Designing a minibinder for a Clostridium DUF4180 protein

The target is a DUF4180 domain-containing protein from Clostridium.

Target sequence: MKYNVVEKLNKKYLEFNGASNEQIKSEQDSLDIISSCWESDVYNVLLHEEILSDDFFNLRTKLAGMILQKFINYRIKMVIVLNNEDRVNDRFREMMLESNKGKALGVFMDKSEAENWLLDIK

Starting binder: NMSEEEIVEKLKKARRKLGLEKFAFIVELIKSEEGKEIVEEILEIVDKVSAEELKKILRKLFKEILENPKYFKILAKNQ

Here is the predicted structure of the unmutated complex.
């Protein structure tokens, strides 16, 4: 899966967008992102909505929880940028509001806000 | 056939050489029997290689695991 290394205020993150038309459809697909972090020695990731499957946004599949737990285990901080509020249902939205208060997963509509949260920019 | 004490000492060395994020790979490997065998091999060499050499070895190993169906389950099922 293709990514860019982005630097902001001497901090780095990996940006994954839909350029390769690949999606994360399983927990196994998240290992490709983990490998990219190892290659670059960067452990902050920004995921655009396009690379996440419908199953990811459906909490009943448990896909988001499994991927999040794996990233926590590998010490990777993750932020998601949504293009559209309608991409997520009310259950996912409740989860994202609580998650944004923590340090492991953020979900935002605004990329600059996502970057600031990801990199701890105040 | 390392003693428990020797294993702990070598794990501490691996953590110092790899840093926290890369050492997390070893923590995930230990959760399965196949991964434990791999970690034992890594620990046999931890005193014999530099930090940079160890990082290169683990990077290659991670790629091989992801590319080999036999080993892919080691990482995918660790939850």
């Amino acid at each position: 899966m293709k990514y860019n290394v982005v630097e902001k205020l001497n901090k780095k993150y990996l940006e994954f967008n839909g350029a390769s038309n690949e999606q994360i459809k399983s927990e196994q697909d998240s290992l490709d992102i983990i490998s990219s972090c190892w290659e670059s020695d960067v452990y902050n990731v920004l995921l655009h909505e396009e690379i996440l499957s419908d199953d990811f946004f459906n909490l009943r599949t448990k896909l988001a929880g499994m991927i999040l737990q794996k990233f926590i285990n590998y010490r990777i901080k993750m932020v998601i940028v949504l293009n559209n509020e309608d991409r997520v249902n009310d259950r996912f939205r409740e989860m994202m509001l609580e998650s944004n208060k923590g340090k492991a997963l953020g979900v935002f509509m605004d990329k600059s806000e996502a970057e600031n949260w990801l990199l701890d920019i105040k | 056939n390392m003693s428990e004490e020797e294993i702990v000492e070598k794990l501490k060395k691996a953590r110092r050489k790899l840093g926290l994020e890369k050492f997390a790979f070893i923590v995930e490997l230990i959760k399965s029997e196949e991964g434990k065998e791999i970690v034992e091999e890594i620990l046999e060499i931890v005193d014999k290689v530099s930090a940079e050499e160890l990082k290169k070895i683990l990077r290659k190993l991670f790629k091989e695991i992801l590319e080999n169906p036999k080993y892919f389950k080691i990482l995918a099922k660790n939850q």

Every structure and outcome here is a model's prediction, plausible but untested by experiment.

1. We begin with three binder changes: Glu21Phe, Leu58Phe and Arg59Tyr. Glu21 rests against the target's Tyr43, while Leu58 packs on its Trp38 and Arg59 grazes that ring. Predicted binding is sharply reduced, so the starting design remains the incumbent. The model cannot place this mutant reliably; perhaps two new rings crowd the tryptophan.

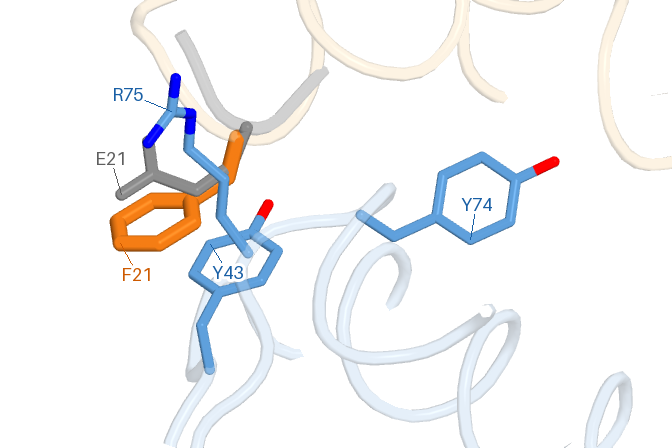
Glu21Phe near the target's Tyr43, Tyr74 and Arg75, with the old side chain gray, the new one orange and target residues blue. Only one of the repeated predictions is pictured each time, with dashes for its possible hydrogen bonds; some don't hold up in repeat predictions, and the text doesn't count them.

2. Next come Lys22Phe and Leu58Met. Both original residues lie against the target's Trp38, and Lys22 also forms a salt bridge to its Asp41 and a hydrogen bond to its Tyr43. The pair greatly reduces predicted binding. No dependable pose emerges, possibly because a rigid ring fits poorly where lysine could bend.

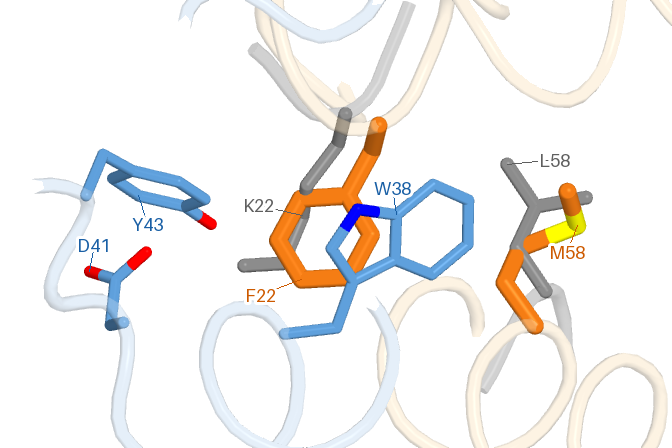
Lys22Phe and Leu58Met beside the target's Trp38, Asp41 and Tyr43.

3. This mutant combines Lys63Pro and Leu75Phe. Lys63 has no lasting contact, whereas Leu75 touches the target's Leu31 and makes a backbone hydrogen bond with its Lys70. Predicted binding is much reduced, and the pose is uncertain. Proline probably disrupts the binder's fourth helix, though the bulkier phenylalanine may contribute.

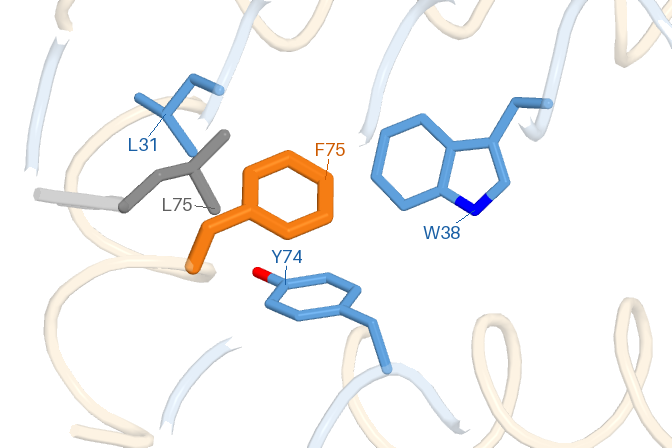
Leu75Phe with the target's Leu31, Trp38 and Tyr74.

4. Now consider Arg59Gln and Lys63Arg, where only Arg59 reaches the target, brushing Trp38. Predicted binding is essentially unchanged, and the incumbent stays. Gln59 skims the target's Trp38 and Glu39, and Arg63 forms a salt bridge with Glu39. An exposed charge pair may gain little over contact with water.

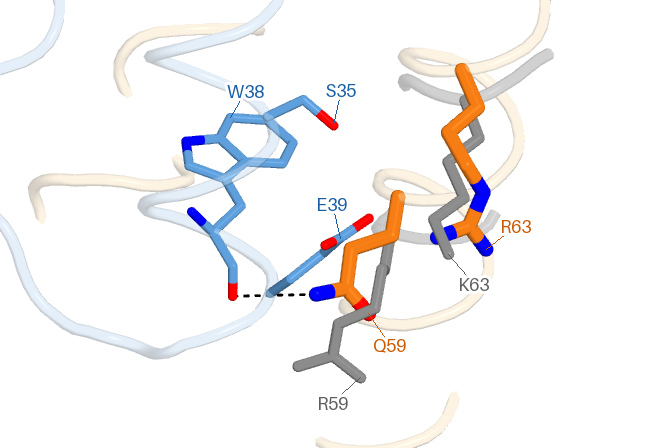
Arg59Gln and Lys63Arg near the target's Ser35, Trp38 and Glu39.

5. Lys55Tyr replaces a residue with no regular contact, and Ala76Val a loop residue lying against the target's Gln28. Together they leave predicted binding about unchanged and are not kept. Val76 packs on the target's Glu27, and Tyr55 just reaches its Trp38 and Glu39. However, the binder's Leu58 leaves Trp38 and its Phe72 leaves Leu31, so gains and losses may cancel.

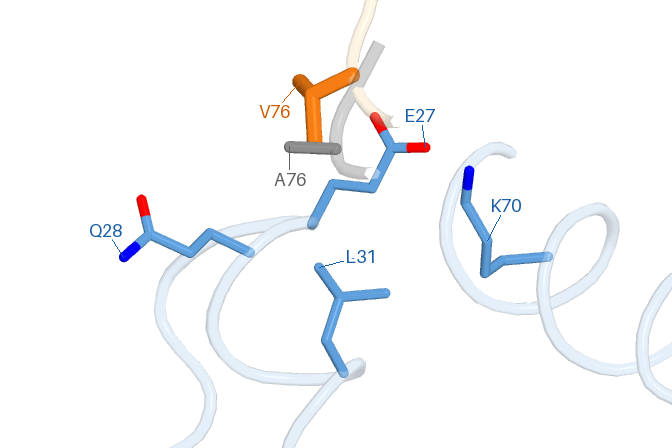
Ala76Val among the target's Glu27, Gln28, Leu31 and Lys70.

6. Here we have Lys22Met, Leu58Met and Leu66Lys. On the target, Lys22 engages Trp38, Asp41 and Tyr43, Leu58 touches Trp38, and Leu66 touches Leu31. Predicted binding is greatly improved, making this the incumbent. Met22 retains only the Trp38 contact, and Met58 has no steady partner. Lys66 keeps the Leu31 packing and adds a salt bridge to the target's Asp32 and a backbone hydrogen bond with its Gln28. Lysine's greasy stem and charged tip seem suited to that mixed surface, although no change is tested alone.

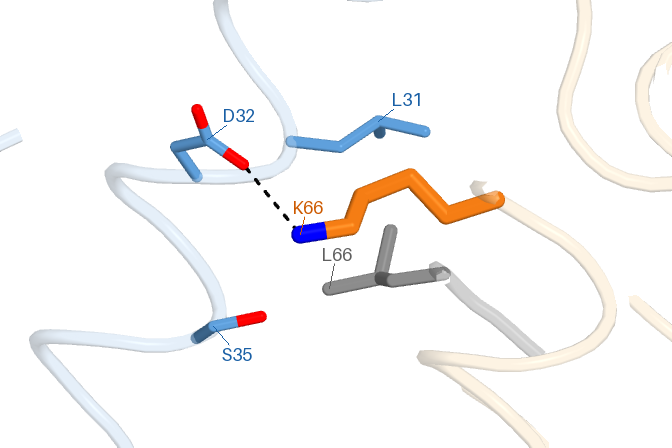
Leu66Lys beside the target's Leu31, Asp32 and Ser35.

7. The next changes are Glu21Lys, Lys31Arg and Phe62Ile. Glu21 now lies against the target's Tyr43 and Arg75, Lys31 grazes its Asn73, and Phe62 covers its Leu31, Ile34 and Trp38. This time predicted binding is reduced. The binder shifts: Lys21 keeps its predecessor's partners, Arg31 has none, and Ile62 sits on the target's Trp38 and Glu39. New polar contacts appear, but they may not repay losing the ring across Leu31 and Ile34.

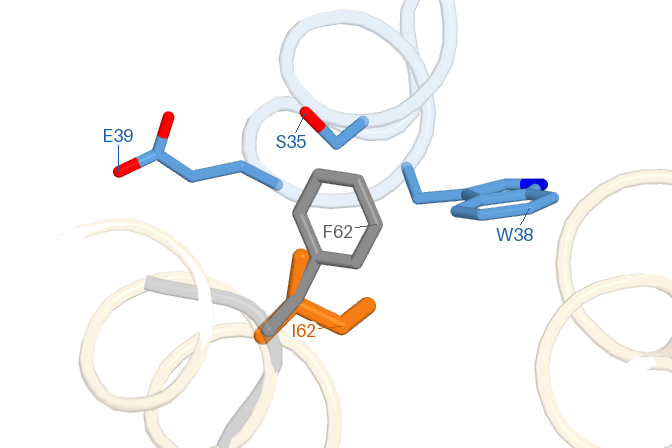
Phe62Ile with the target's Ser35, Trp38 and Glu39, the old binder overlaid on the new pose.

8. Phe25Thr and Arg59Glu both alter neighbors of the target's Trp38, which Phe25 presses against and Arg59 barely meets. The result is heavily reduced predicted binding, with no trustworthy pose. Threonine probably covers too little of the tryptophan, and glutamate may be repelled by the target's nearby Glu39.

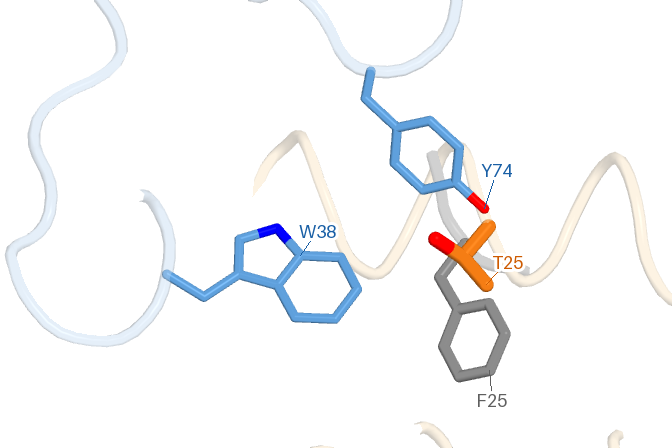
Phe25Thr near the target's Trp38 and Tyr74, with the mutant superimposed on the incumbent's pose.

9. We turn to Glu21Tyr and Ala76Ile. Glu21 contacts the target's Tyr43 and Arg75, while Ala76 only skims its Glu27 and Lys70. Predicted binding is improved, and both changes are carried forward. Tyr21 keeps the same partners, Ile76 packs on the target's Glu27, Gln28 and Leu31, and the binder's Phe62 now reaches the target's Tyr74. The larger side chains plausibly bury more surface at both ends of the site.

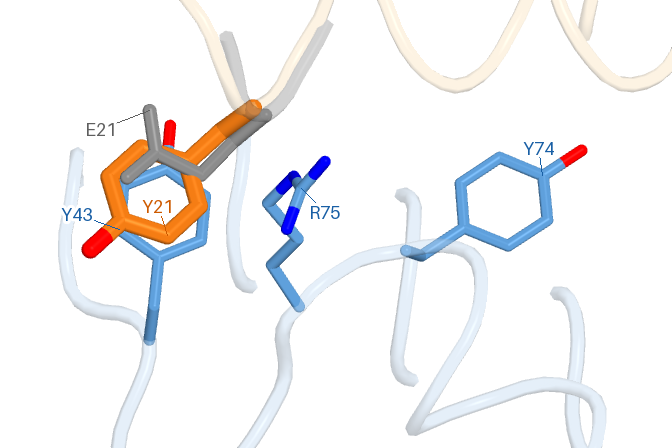
Glu21Tyr against the target's Tyr43, Tyr74 and Arg75.

10. Tyr21Gln is paired with Glu28Asp. Tyr21 leans on the target's Tyr43 and Arg75; Glu28 packs on its Asn73 and Tyr74 and hydrogen-bonds to Asn73. These changes reduce predicted binding. Gln21 holds both contacts, while Asp28 trades Asn73 for a salt bridge to the target's Lys70 and a hydrogen bond to Tyr74. The missing ring or the shorter acid could be responsible.

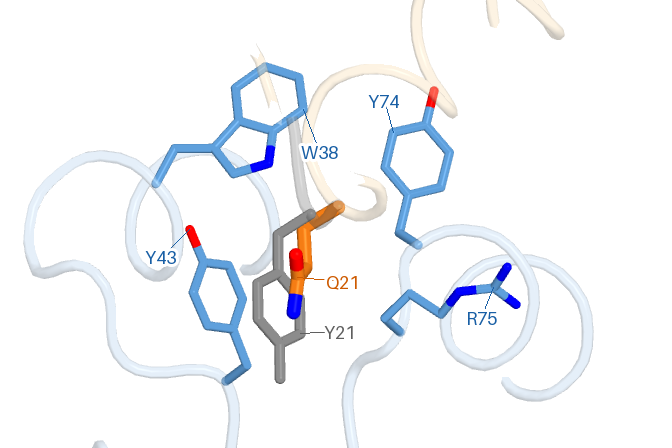
Tyr21Gln with the target's Trp38, Tyr43, Tyr74 and Arg75.

11. Ala24Ser and Phe72Val change residues that touch the target's Tyr74 and Gln28, respectively. Predicted binding comes out improved, and this mutant becomes the incumbent. Each new residue keeps its predecessor's partner, so the contacts do not explain the gain.

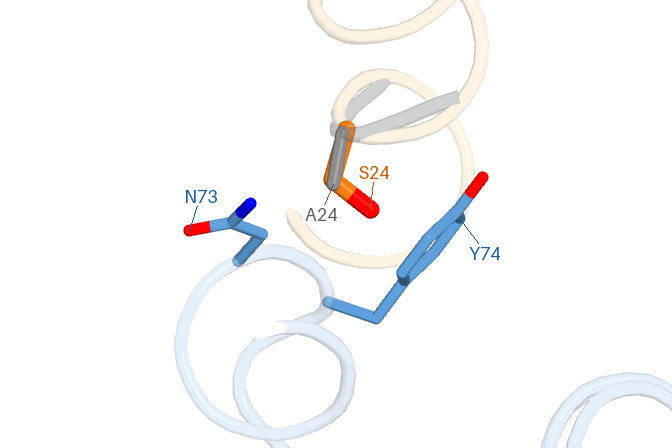
Ala24Ser beside the target's Asn73 and Tyr74.

12. Tyr21Glu, Met22Lys and Lys66Leu restore three starting residues. On the target, Tyr21 touches Tyr43 and Arg75, Met22 touches Trp38, and Lys66 engages Gln28, Leu31 and Asp32. Predicted binding is strongly reduced. Lys22 regains its bonds to Asp41 and Tyr43, but Glu21 loses Arg75 and Leu66 keeps only Leu31. This suggests that the three replaced residues are jointly worth more than those recovered bonds.

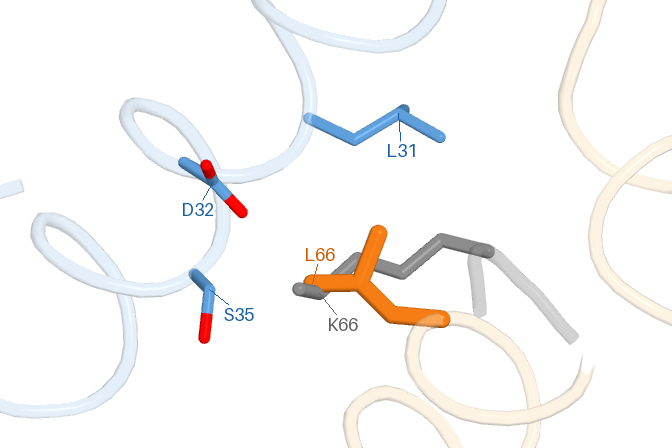
Lys66Leu near the target's Leu31, Asp32 and Ser35.

13. Take Phe62Ile with Leu75Lys. Phe62 spans the target's Leu31, Ile34, Trp38 and Tyr74, and Leu75 meets its Leu31 and, through a backbone bond, Lys70. We see greatly reduced predicted binding and no settled pose. Isoleucine likely underfills the hydrophobic center, while lysine brings a positive charge close to Lys70.

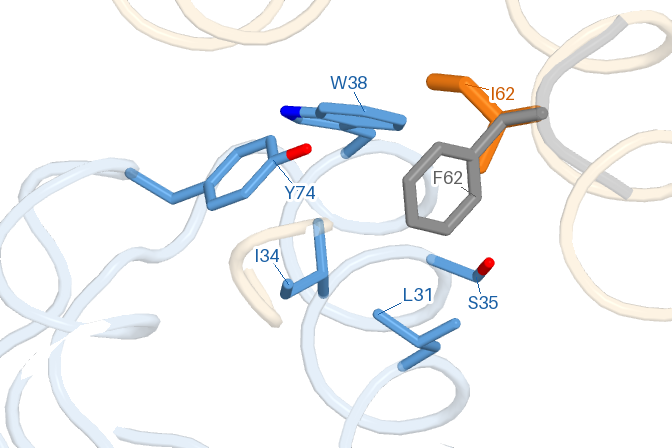
Phe62Ile among the target's Leu31, Ile34, Ser35, Trp38 and Tyr74, with the mutant overlaid on the incumbent's pose.

14. This mutant carries Phe25Pro and Lys66Ile. Phe25 packs on the target's Trp38, and Lys66 contacts its Gln28, Leu31 and Asp32. Predicted binding is severely reduced, and the model finds no convincing placement. Proline removes a ring and probably bends the binder's second helix, and isoleucine cannot form the salt bridge.

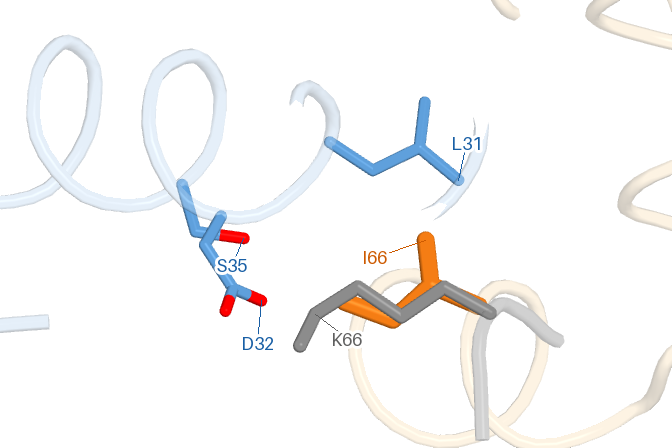
Lys66Ile by the target's Leu31, Asp32 and Ser35, with the mutant placed on the incumbent's pose.

15. Phe25Tyr and Phe62Gln alter two rings that meet the target's Trp38, with Phe62 also touching its Leu31, Ile34 and Tyr74. Predicted binding is reduced by a wide margin, and the pose is unresolved. Both changes add polar groups to a hydrophobic patch, where shedding water is probably costly.

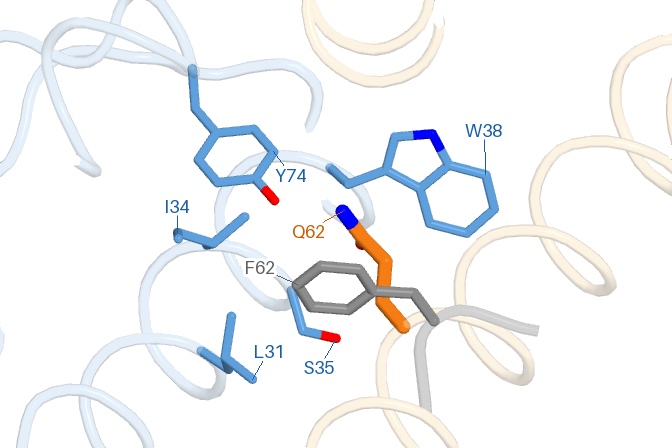
Phe62Gln with the target's Leu31, Ile34, Ser35, Trp38 and Tyr74.

16. In Leu20Trp and Tyr21Lys, both outgoing residues pack on the target's Arg75, and Tyr21 also on its Tyr43. A large reduction in predicted binding follows. Trp20 hardly reaches Arg75, and the binder's Glu28 loses its hydrogen bond to the target's Asn73. Lys21 keeps both partners, but its charge may sit poorly beside arginine.

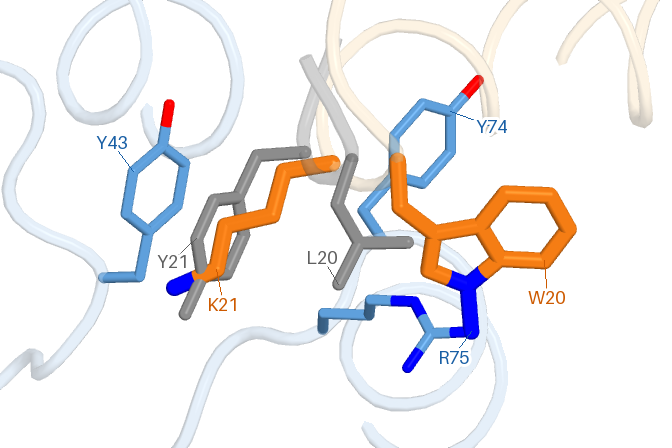
Tyr21Lys and Leu20Trp near the target's Tyr43, Tyr74 and Arg75.

17. Leu20Met and Lys77Arg replace a residue resting on the target's Arg75 and one brushing its Glu27. Predicted binding is reduced. Met20 still meets Arg75, and Arg77 makes a backbone hydrogen bond with Glu27. The binder's Glu28 swaps the target's Asn73 for Lys70, and Lys66 loses its bond with the target's Gln28; these losses may outweigh the new contacts.

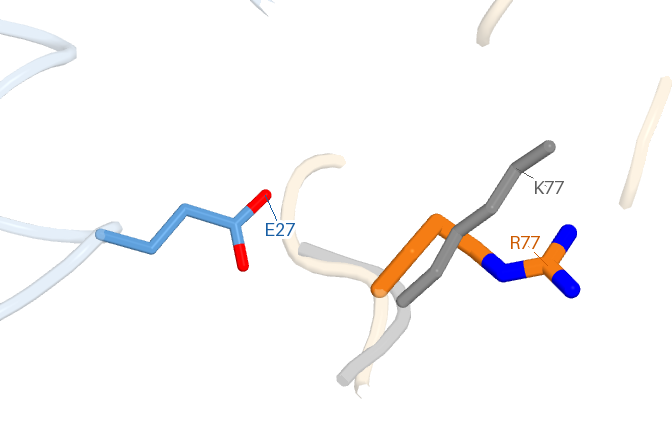
Lys77Arg beside the target's Glu27.

The best design is mutant 11, which carries Glu21Tyr, Lys22Met, Ala24Ser, Leu58Met, Leu66Lys, Phe72Val and Ala76Ile. Its interface is modelled with confidence, and its predicted binding is greatly improved over the start.

Final binder: NMSEEEIVEKLKKARRKLGLYMFSFIVELIKSEEGKEIVEEILEIVDKVSAEELKKIMRKLFKEIKENPKYVKILIKNQ

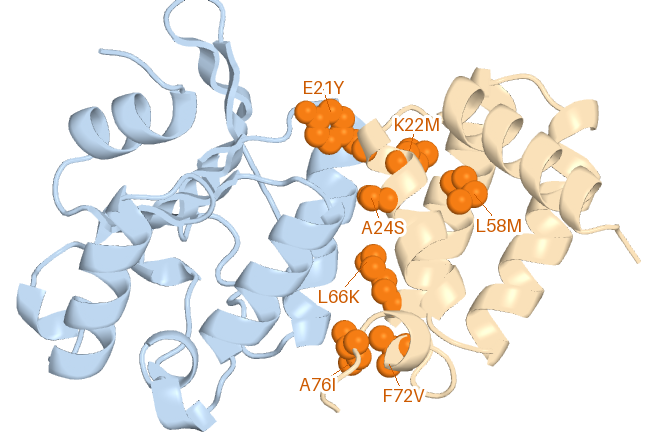
The final complex, with the target pale blue, the binder pale orange and side chains that differ from the start as orange spheres.

So what does this target want? Since the changes always come in groups, the advice for each position is an inference. The predictions favor a hydrophobic center, with the binder's Phe62 across the target's Leu31, Ile34, Trp38 and Tyr74, Phe25 and flexible Met22 on Trp38, and Leu75 on Leu31.

Around it, they favor lysine at binder position 66 to reach the target's Asp32, glutamate at 28 for its Asn73, and leucine at 20 and tyrosine at 21 over its Arg75 and Tyr43. Small Ser24 suits the target's Tyr74, and aliphatic Val72 and Ile76 suit the surface around its Gln28.

The predictions discourage proline in the helices, smaller or more polar residues at binder positions 25 and 62, extra rings crowding the target's Trp38, and lysine at binder position 21. An added salt bridge alone is no assurance of better predicted binding.